The target is phosphopantetheine adenylyltransferase from Gammaproteobacteria.

Target sequence: MITVIYPGTFDPITNGHLDIIQRTARLFPNVLVAVASNPNKKPLFDLATRVELVKQAVAHLPNVTVVGFLDLLADVVKERNITAIIRGVRSASDFDYELQLAHLNRLLTNGVESLFFPPSERWSYVSSTMIREIHLHHGDVSQLVPEVVFHALQNLKK

Starting minibinder sequence: SRAEREVAMLAAVMKEYGLKNYEELDAFLRKFKRHEEETDTDSSADIVAVAEHLLRMLARARARQ

Modelled complex:
């Protein structure tokens, strides 16, 4: 059975990410959403929390599974016999680096290909970075993130 | 062997990007990593992890010389 992987930091998961996950889940029989630890940056939410928020956000999708991972995506891909890597691409500058990542992952995974999804127009400008910036400046992100994420952000203000 | 697979992987990367030796590969990976560390996107963590993985592999290969 084909399983595809959708990796990211999801700090936090946004409605843009959820859109891509839902579209992927309609196309493939099994989707693994893989949450990266991201040790080189200070995440807004720790890994366990990010995994839990993603799980709650995708709970309505029966063919989606969520895991955290610490090191290399290519190792997860090989260990779980992943067929393809799903990436979201918002801009031409992102695509240049996504293309280089796809080439390296193909080499590291013995040929696993990357598939690119553009955002829906509704979510074309939404990113975790934007959410974190709006939150830092006390703005309202309720329309841009899953409800569980909105509540998690409010709890950080306590 | 693991060492032989690592050398083959480094050679494949060098061929992919037209890099002539380990010094050019090291410079490429560090520049690639630095650029991604300045960009805060969902792909940044994956790219940095890949670059660090390859740099560690390169360090092991150099130590065996």
């Amino acid at each position: 059975m084909i399983t595809v992987i959708y990796p990211g930091t999801f700090d936090p998961i946004t409605n843009g990410h959820l859109d891509i996950i839902q579209r992927t889940a309609r196309l493939f029989p099994n989707v693994l959403v893989a949450v990266a630890s991201n040790p080189n940056k200070k995440p807004l939410f720790d890994l366990a929390t990010r995994v839990e928020l993603v799980k709650q956000a995708v709970a309505h999708l029966p063919n989606v599974t969520v895991v955290g991972f610490l090191d290399l995506l290519a190792d997860v891909v090989k260990e779980r016999n992943i067929t393809a890597i799903i990436r979201g691409v918002r801009s031409a500058s992102d695509f240049d680096y996504e293309l280089q990542l796809a080439h390296l992952n193909r080499l590291l995974t013995n040929g696993v290909e990357s598939l690119f999804f553009p955002p829906s127009e509704r979510w074309s400008y939404v990113s975790s970075t934007m959410i974190r910036e709006i939150h830092l400046h006390h703005g309202d992100v309720s329309q841009l993130v899953p409800e569980v994420v909105f509540h998690a952000l409010q709890n950080l203000k306590k | 062997s693991r060492a032989e697979r690592e050398v083959a992987m480094l050679a494949a990367v060098m061929k992919e990007y037209g890099l002539k030796n380990y010094e050019e590969l090291d410079a490429f990976l560090r520049k690639f990593k630095r650029h991604e560390e300045e960009t805060d996107t969902d792909s940044s963590a994956d790219i940095v992890a890949v670059a660090e993985h390859l740099l560690r592999m390169l360090a092991r290969a150099r130590a065996r010389q």

All structures and outcomes described here are computed predictions, not measurements.

## Design 1: D40W

Asp40, in a binder loop, forms salt bridges with the target's Lys41 and Arg132 and hydrogen bonds with its Thr129. By the model's reckoning, the D40W variant is a weaker binder than the starting design, which remains the running best. Tryptophan only rests against Lys41. The likely cost is the loss of a carboxylate suited to this positively charged patch.

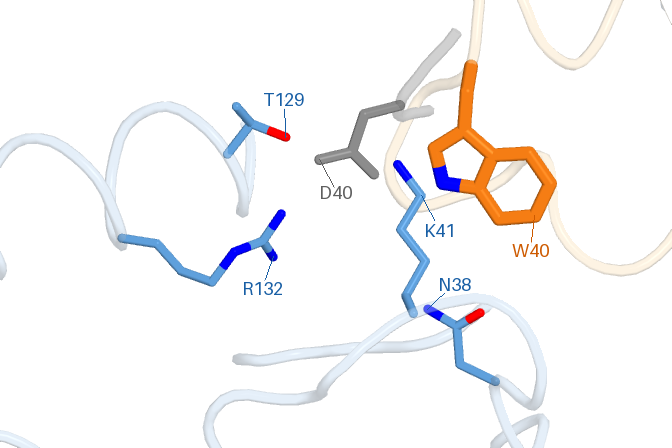
D40W, with the old side chain in gray, the new one in orange, and target residues Asn38, Lys41, Thr129 and Arg132 in blue. Dashes in these pictures mark polar contacts in a single prediction; the description keeps to bonds found in a majority of the models.

## Design 2: L54W

Leu54, on binder helix 3, grazes the target's Leu104 and Leu108. One would expect the L54W variant to bind more weakly than the running best, and it is set aside. Tryptophan finds no lasting contact, and the binder shifts, with helix 1 gaining contacts at target Leu72 and Asp75 but losing others at Gln100 and Leu107. The ring is probably too bulky for the original arrangement.

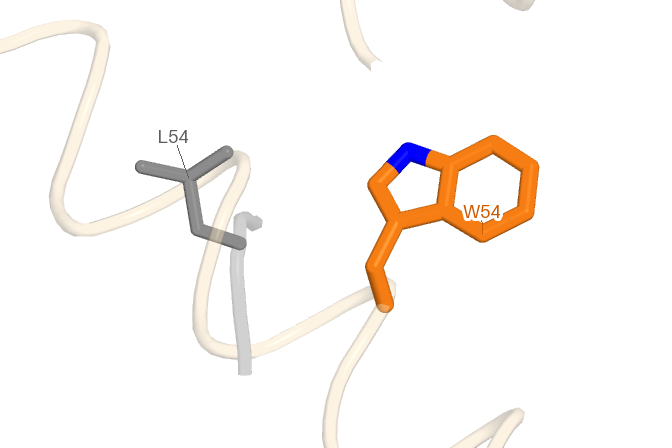
L54W, with the old binder laid onto the new pose and no target residue near enough to draw.

## Design 3: A12V

Ala12, on binder helix 1, just reaches the target's Leu107. The predicted outcome of A12V is a complex of about the same stability, so alanine stays. Valine sits more fully against Leu107, but this small hydrophobic addition apparently matters little.

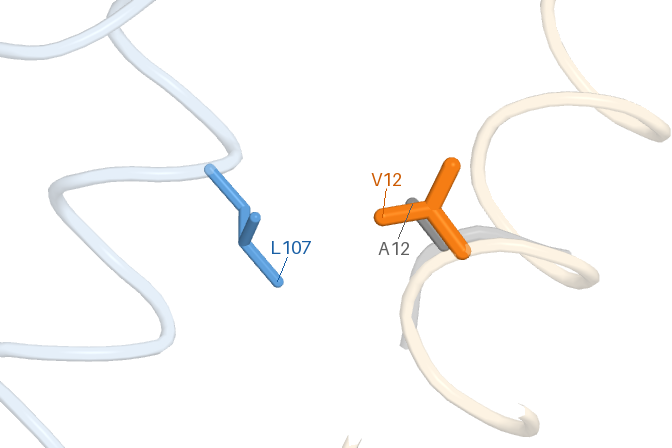
A12V beside target Leu107.

## Design 4: E23D

Glu23, on binder helix 2, has no steady contact with the target. By the model's reckoning, the E23D variant is a stronger binder, and it becomes the running best. The shorter aspartate also lacks a target partner. Elsewhere, binder Phe28 now meets target Gln100, and binder Ser43 hydrogen-bonds to target Arg87. The effect may be indirect, since contacts at position 23 do not explain it.

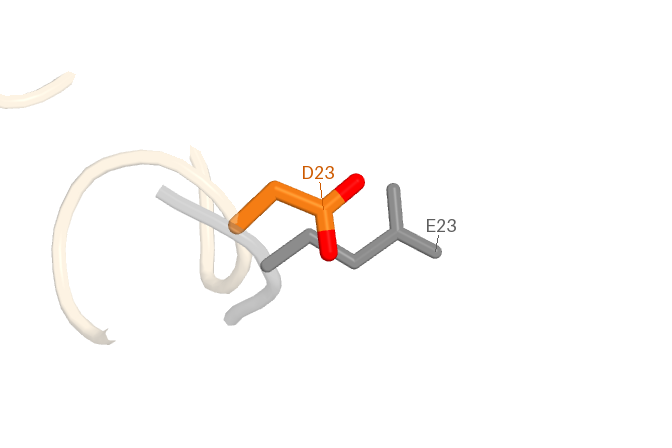
E23D, with no target residue near enough to draw.

## Design 5: H35Y

His35, on binder helix 2, lies against the target's Tyr97. One would expect the H35Y variant to bind about as tightly as the running best, which keeps histidine. Tyrosine preserves the Tyr97 contact and adds a hydrogen bond to target Asp94, while binder Phe28 leaves target Gln100. Either ring seems to serve here.

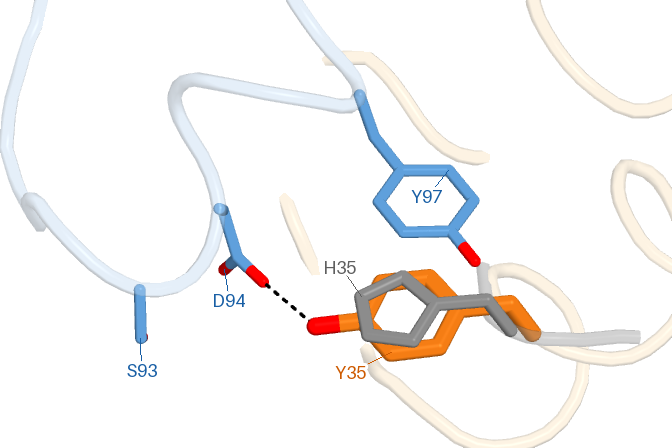
H35Y with target Ser93, Asp94 and Tyr97.

## Design 6: D46Q

Asp46, on binder helix 3, forms a salt bridge with the target's Arg87, hydrogen-bonds to its Asn105 and touches its Leu73 and Leu101. D46Q is predicted to destabilize the complex and is not kept. Glutamine contacts target Pro7 and Leu101, but loses Asn105 and offers Arg87 only a hydrogen bond. A neutral amide is probably a poorer partner for arginine than a carboxylate is.

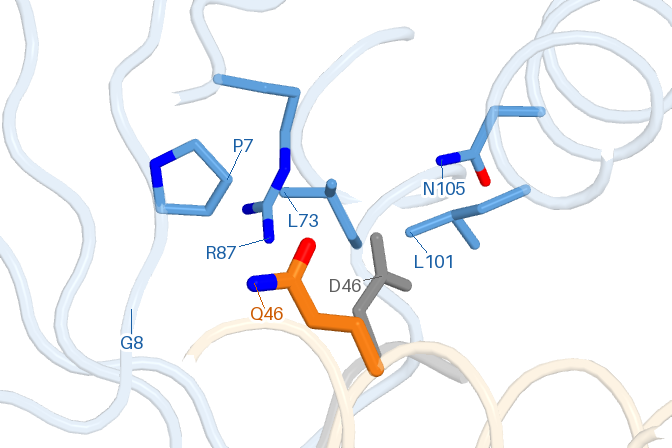
D46Q among target residues including Pro7, Arg87, Leu101 and Asn105.

## Design 7: E36G

Glu36, on binder helix 2, makes no lasting contact with the target. The model rates the E36G variant a stronger binder, and the swap joins E23D in the running best. Glycine gains no contact, so the interface gives no direct explanation. Removing a charge or loosening the backbone near the loop might contribute.

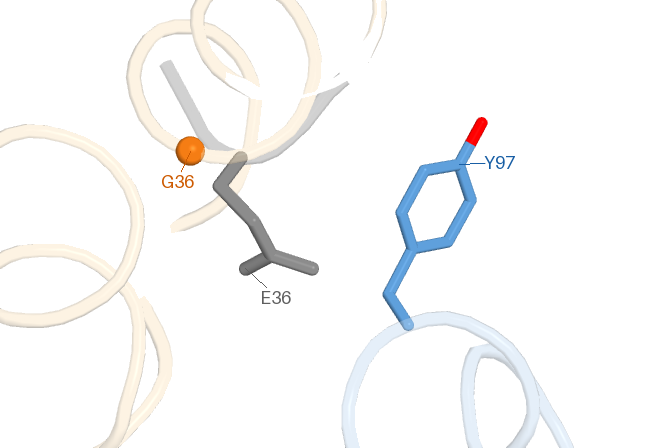
E36G near target Tyr97.

## Design 8: F32K and A45Y

Phe32, on binder helix 2, nestles among the target's Tyr97, Gln100, Leu101 and Leu104, while Ala45, on helix 3, brushes target Thr9 and Asn38. One would expect the F32K/A45Y variant to bind far more weakly than the running best, and neither swap is kept.

Lysine makes only a hydrogen bond to Gln100, and tyrosine presses against target Gly8, Thr9, Ala36 and Phe69. Lost hydrophobic packing at position 32 is a plausible cause, as is crowding at 45, but the two cannot be separated.

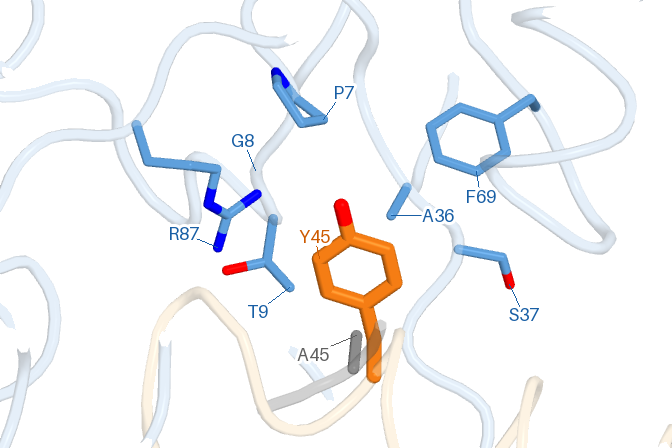
A45Y among target residues including Gly8, Thr9, Ala36 and Phe69.

## Design 9: H53W

His53, on binder helix 3, rests on the target's Leu72. The computed outcome of H53W is an essentially unchanged stability, so histidine stays. Tryptophan spans target Leu72 and Leu108. There seems to be room for the larger ring, but little reward for it.

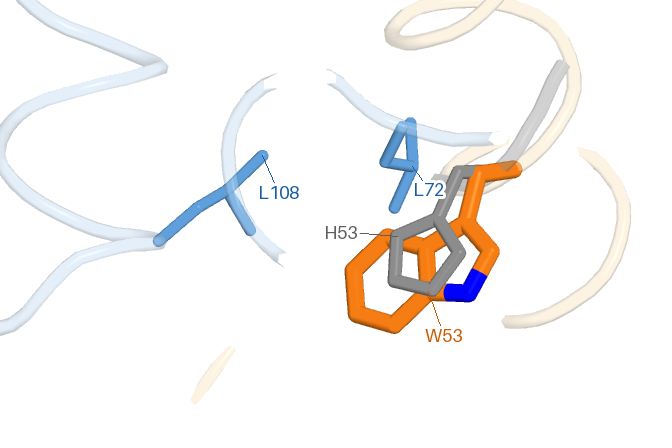
H53W with target Leu72 and Leu108.

## Design 10: Y17F and I47K

Tyr17, on binder helix 1, touches the target's Gln100 and Leu104 and hydrogen-bonds to the Gln100 backbone. Ile47, on helix 3, contacts target Leu101. By the model's reckoning, the Y17F/I47K variant is a stronger binder, and both swaps enter the running best.

Phenylalanine keeps the packing without the hydrogen bond. Lysine lies along target Tyr97 and Leu101 and forms salt bridges with Asp94 and Glu98. Binder Glu16 also gains contacts with target His103 and Leu107, and binder His35 hydrogen-bonds to Asp94. Lysine's hydrocarbon stem and charged tip plausibly suit a hydrophobic surface bordered by acids, although neither swap is tested alone.

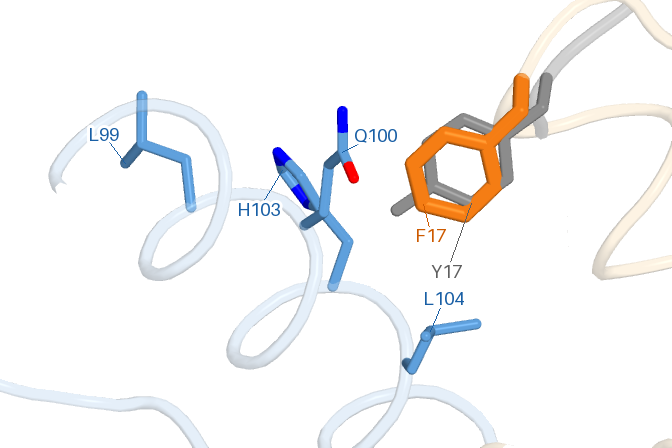
Y17F with target Leu99, Gln100, His103 and Leu104.

## Design 11: A49L

Ala49, on binder helix 3, skims the target's Leu72. One would expect the A49L variant to bind about as tightly as the running best, which stands. Leucine still only grazes target Asp71 and Leu72, and contacts gained and lost elsewhere may offset one another.

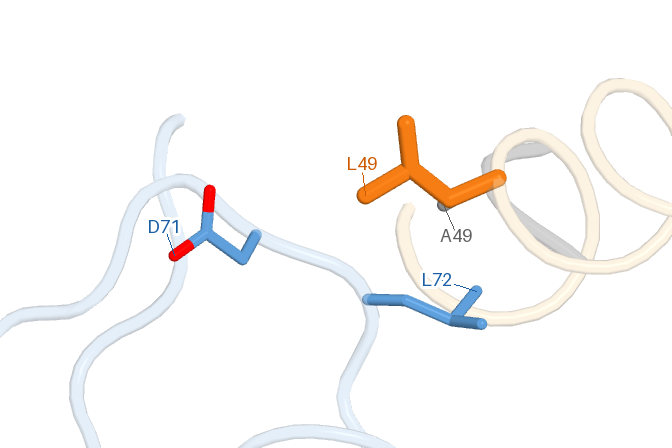
A49L beside target Asp71 and Leu72.

## Design 12: E52Q

Glu52, on binder helix 3, makes slight contact with the target's Asn40. E52Q is predicted to leave the complex about as stable and is not adopted. Glutamine has no steady partner, and the charge here seems dispensable. The salt bridge from binder Asp40 to target Lys41 also disappears without evident cost.

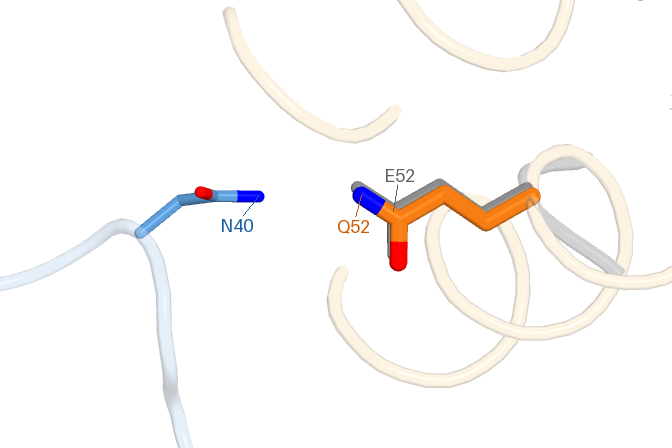
E52Q near target Asn40.

## Design 13: D42K and V50M

Asp42, in the binder loop, hydrogen-bonds to the target's His17 and pairs with its Arg90. Val50, on binder helix 3, fits among target Leu101, Leu104 and Leu108. The model rates the D42K/V50M variant a far weaker binder than the running best, and both swaps are dropped.

Lysine touches His17 but loses both polar interactions. Methionine keeps the leucines and reaches target Asn105, while binder Asp46 and Lys47 lose Leu101. Repulsion from Arg90, wedging by the longer methionine, or both could be responsible.

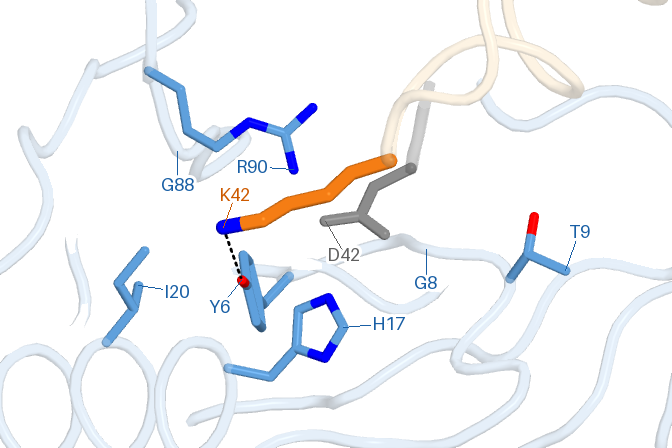
D42K among target residues including Gly8, Thr9, His17 and Arg90.

## Design 14: H35R and V50A

Binder His35 contacts the target's Asp94 and Tyr97, and binder Val50 sits among its Leu101, Leu104 and Leu108. One would expect the H35R/V50A variant to bind far more weakly, so the running best stands. Arginine holds no steady contact, and alanine touches only target Leu107. Losing the ring and underfilling the leucine patch may both matter, in unknown proportions.

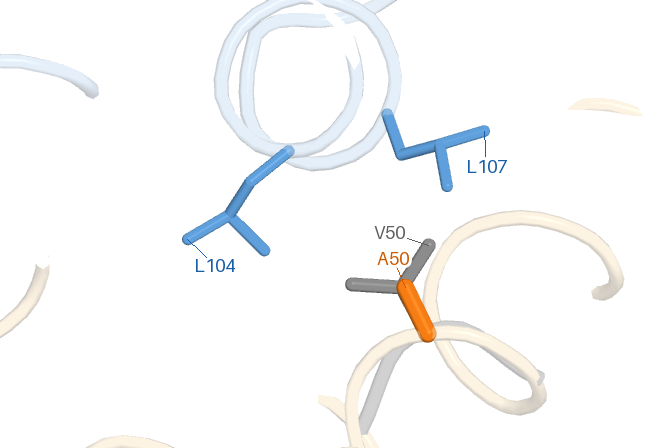
V50A with target Leu104 and Leu107, the old binder laid onto the new pose.

## Design 15: E37Q

Glu37, on binder helix 2, lightly touches the target's Lys41. The predicted outcome of E37Q is little change in stability, and glutamate stays. Glutamine makes no lasting contact, and binder Thr39 and Asp40 lose their bonds to Lys41, which suggests that this lysine is a minor anchor.

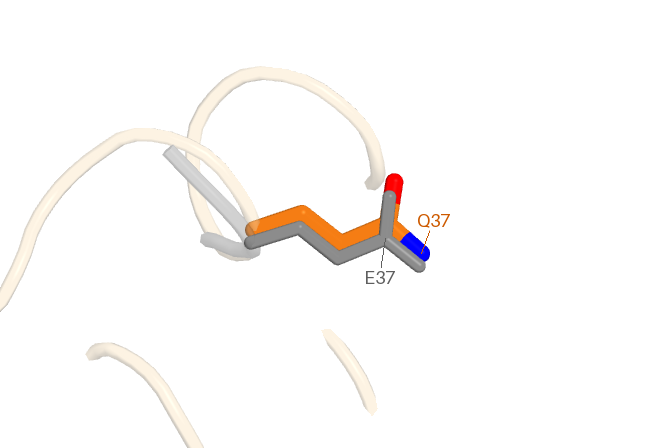
E37Q, with no target residue near enough to draw.

## Design 16: H35N and A45S

Binder His35 hydrogen-bonds to the target's Asp94 and leans on its Tyr97, while binder Ala45 brushes target Thr9, Ala36, Ser37 and Asn38. By the model's reckoning, the H35N/A45S variant is a far weaker binder than the running best, and it is discarded.

Asparagine scarcely reaches Tyr97, and serine has no steady partner. The binder shifts, losing salt bridges from its Asp42 and Lys47 to target Arg90 and Glu98, respectively. A need for a ring at position 35 would fit the tyrosine and arginine variants too, but serine, more polar and less helix-favoring than alanine, may also contribute.

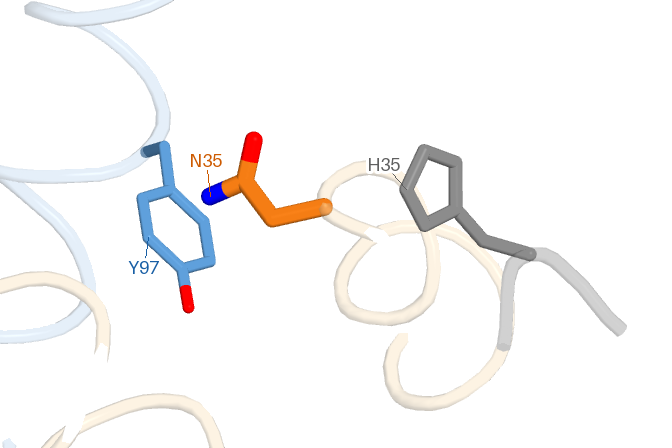
H35N with target Tyr97, the old binder laid onto the new pose.

## Design 17: F28Y

Phe28, on binder helix 2, lies against the target's Gln100. One would expect the F28Y variant to bind about as tightly as the running best, so phenylalanine stays. Tyrosine replaces the packing with a hydrogen bond to Gln100, apparently an even trade.

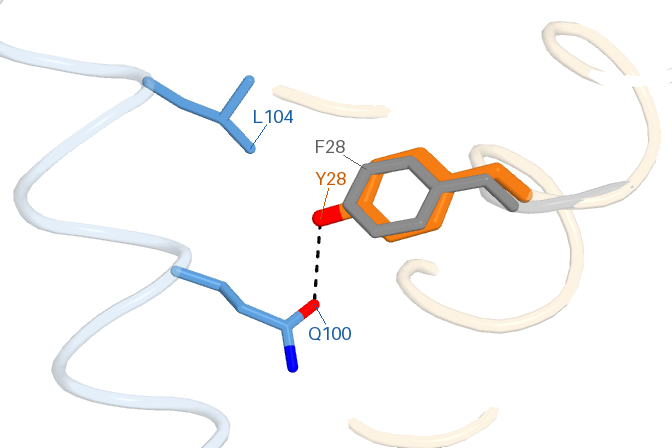
F28Y with target Gln100 and Leu104.

## Design 18: M9L

Met9, on binder helix 1, covers the target's Leu107 and Leu108. M9L leaves the computed stability about the same and is not carried forward. Leucine retains only Leu107, which seems to be enough hydrophobic contact here. Binder Asp42 loses its salt bridge to target Arg90 without apparent penalty.

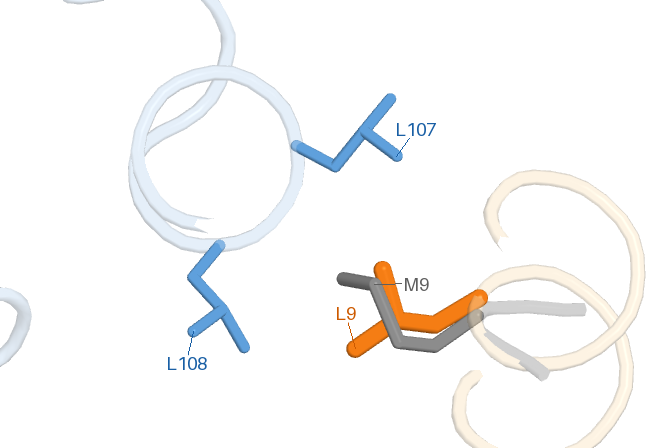
M9L with target Leu107 and Leu108.

## What the target wants from a binder

The overall best is design 10, which carries Y17F, E23D, E36G and I47K. It is predicted to bind far better than the start, with a confidently modelled interface.

Final sequence: SRAEREVAMLAAVMKEFGLKNYDELDAFLRKFKRHGEETDTDSSADKVAVAEHLLRMLARARARQ

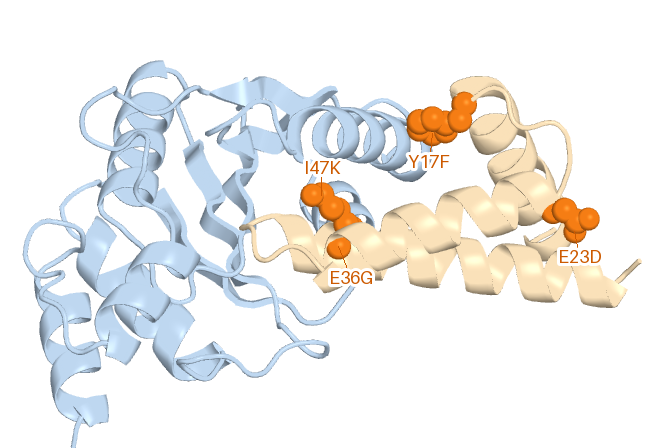
The final complex, with the target in pale blue, the binder in pale orange and the side chains that differ from the start as orange spheres.

The predictions favor hydrophobic cover for the target helix bearing Tyr97, Leu101, Leu104, Leu107 and Leu108. The binder supplies it through Met9, Val13, Phe17, Phe32 and Val50, with histidine or tyrosine at 35. Paired swaps suggest, without isolating any one effect, keeping rings at 32 and 35, alanine at 45, valine at 50, and lysine at 47 to reach target Asp94 and Glu98.

They also favor binder aspartates at 40, facing target Thr129 and Arg132, at 46, facing target Arg87, and less certainly at 42, beside target His17. Binder Asp23 and Gly36 are favored for reasons the contacts leave unclear. The swaps to avoid are those that remove the acids at 40 and 46 or put a bulky ring at 54, while larger side chains at 12, 49 and 53 bring no predicted gain.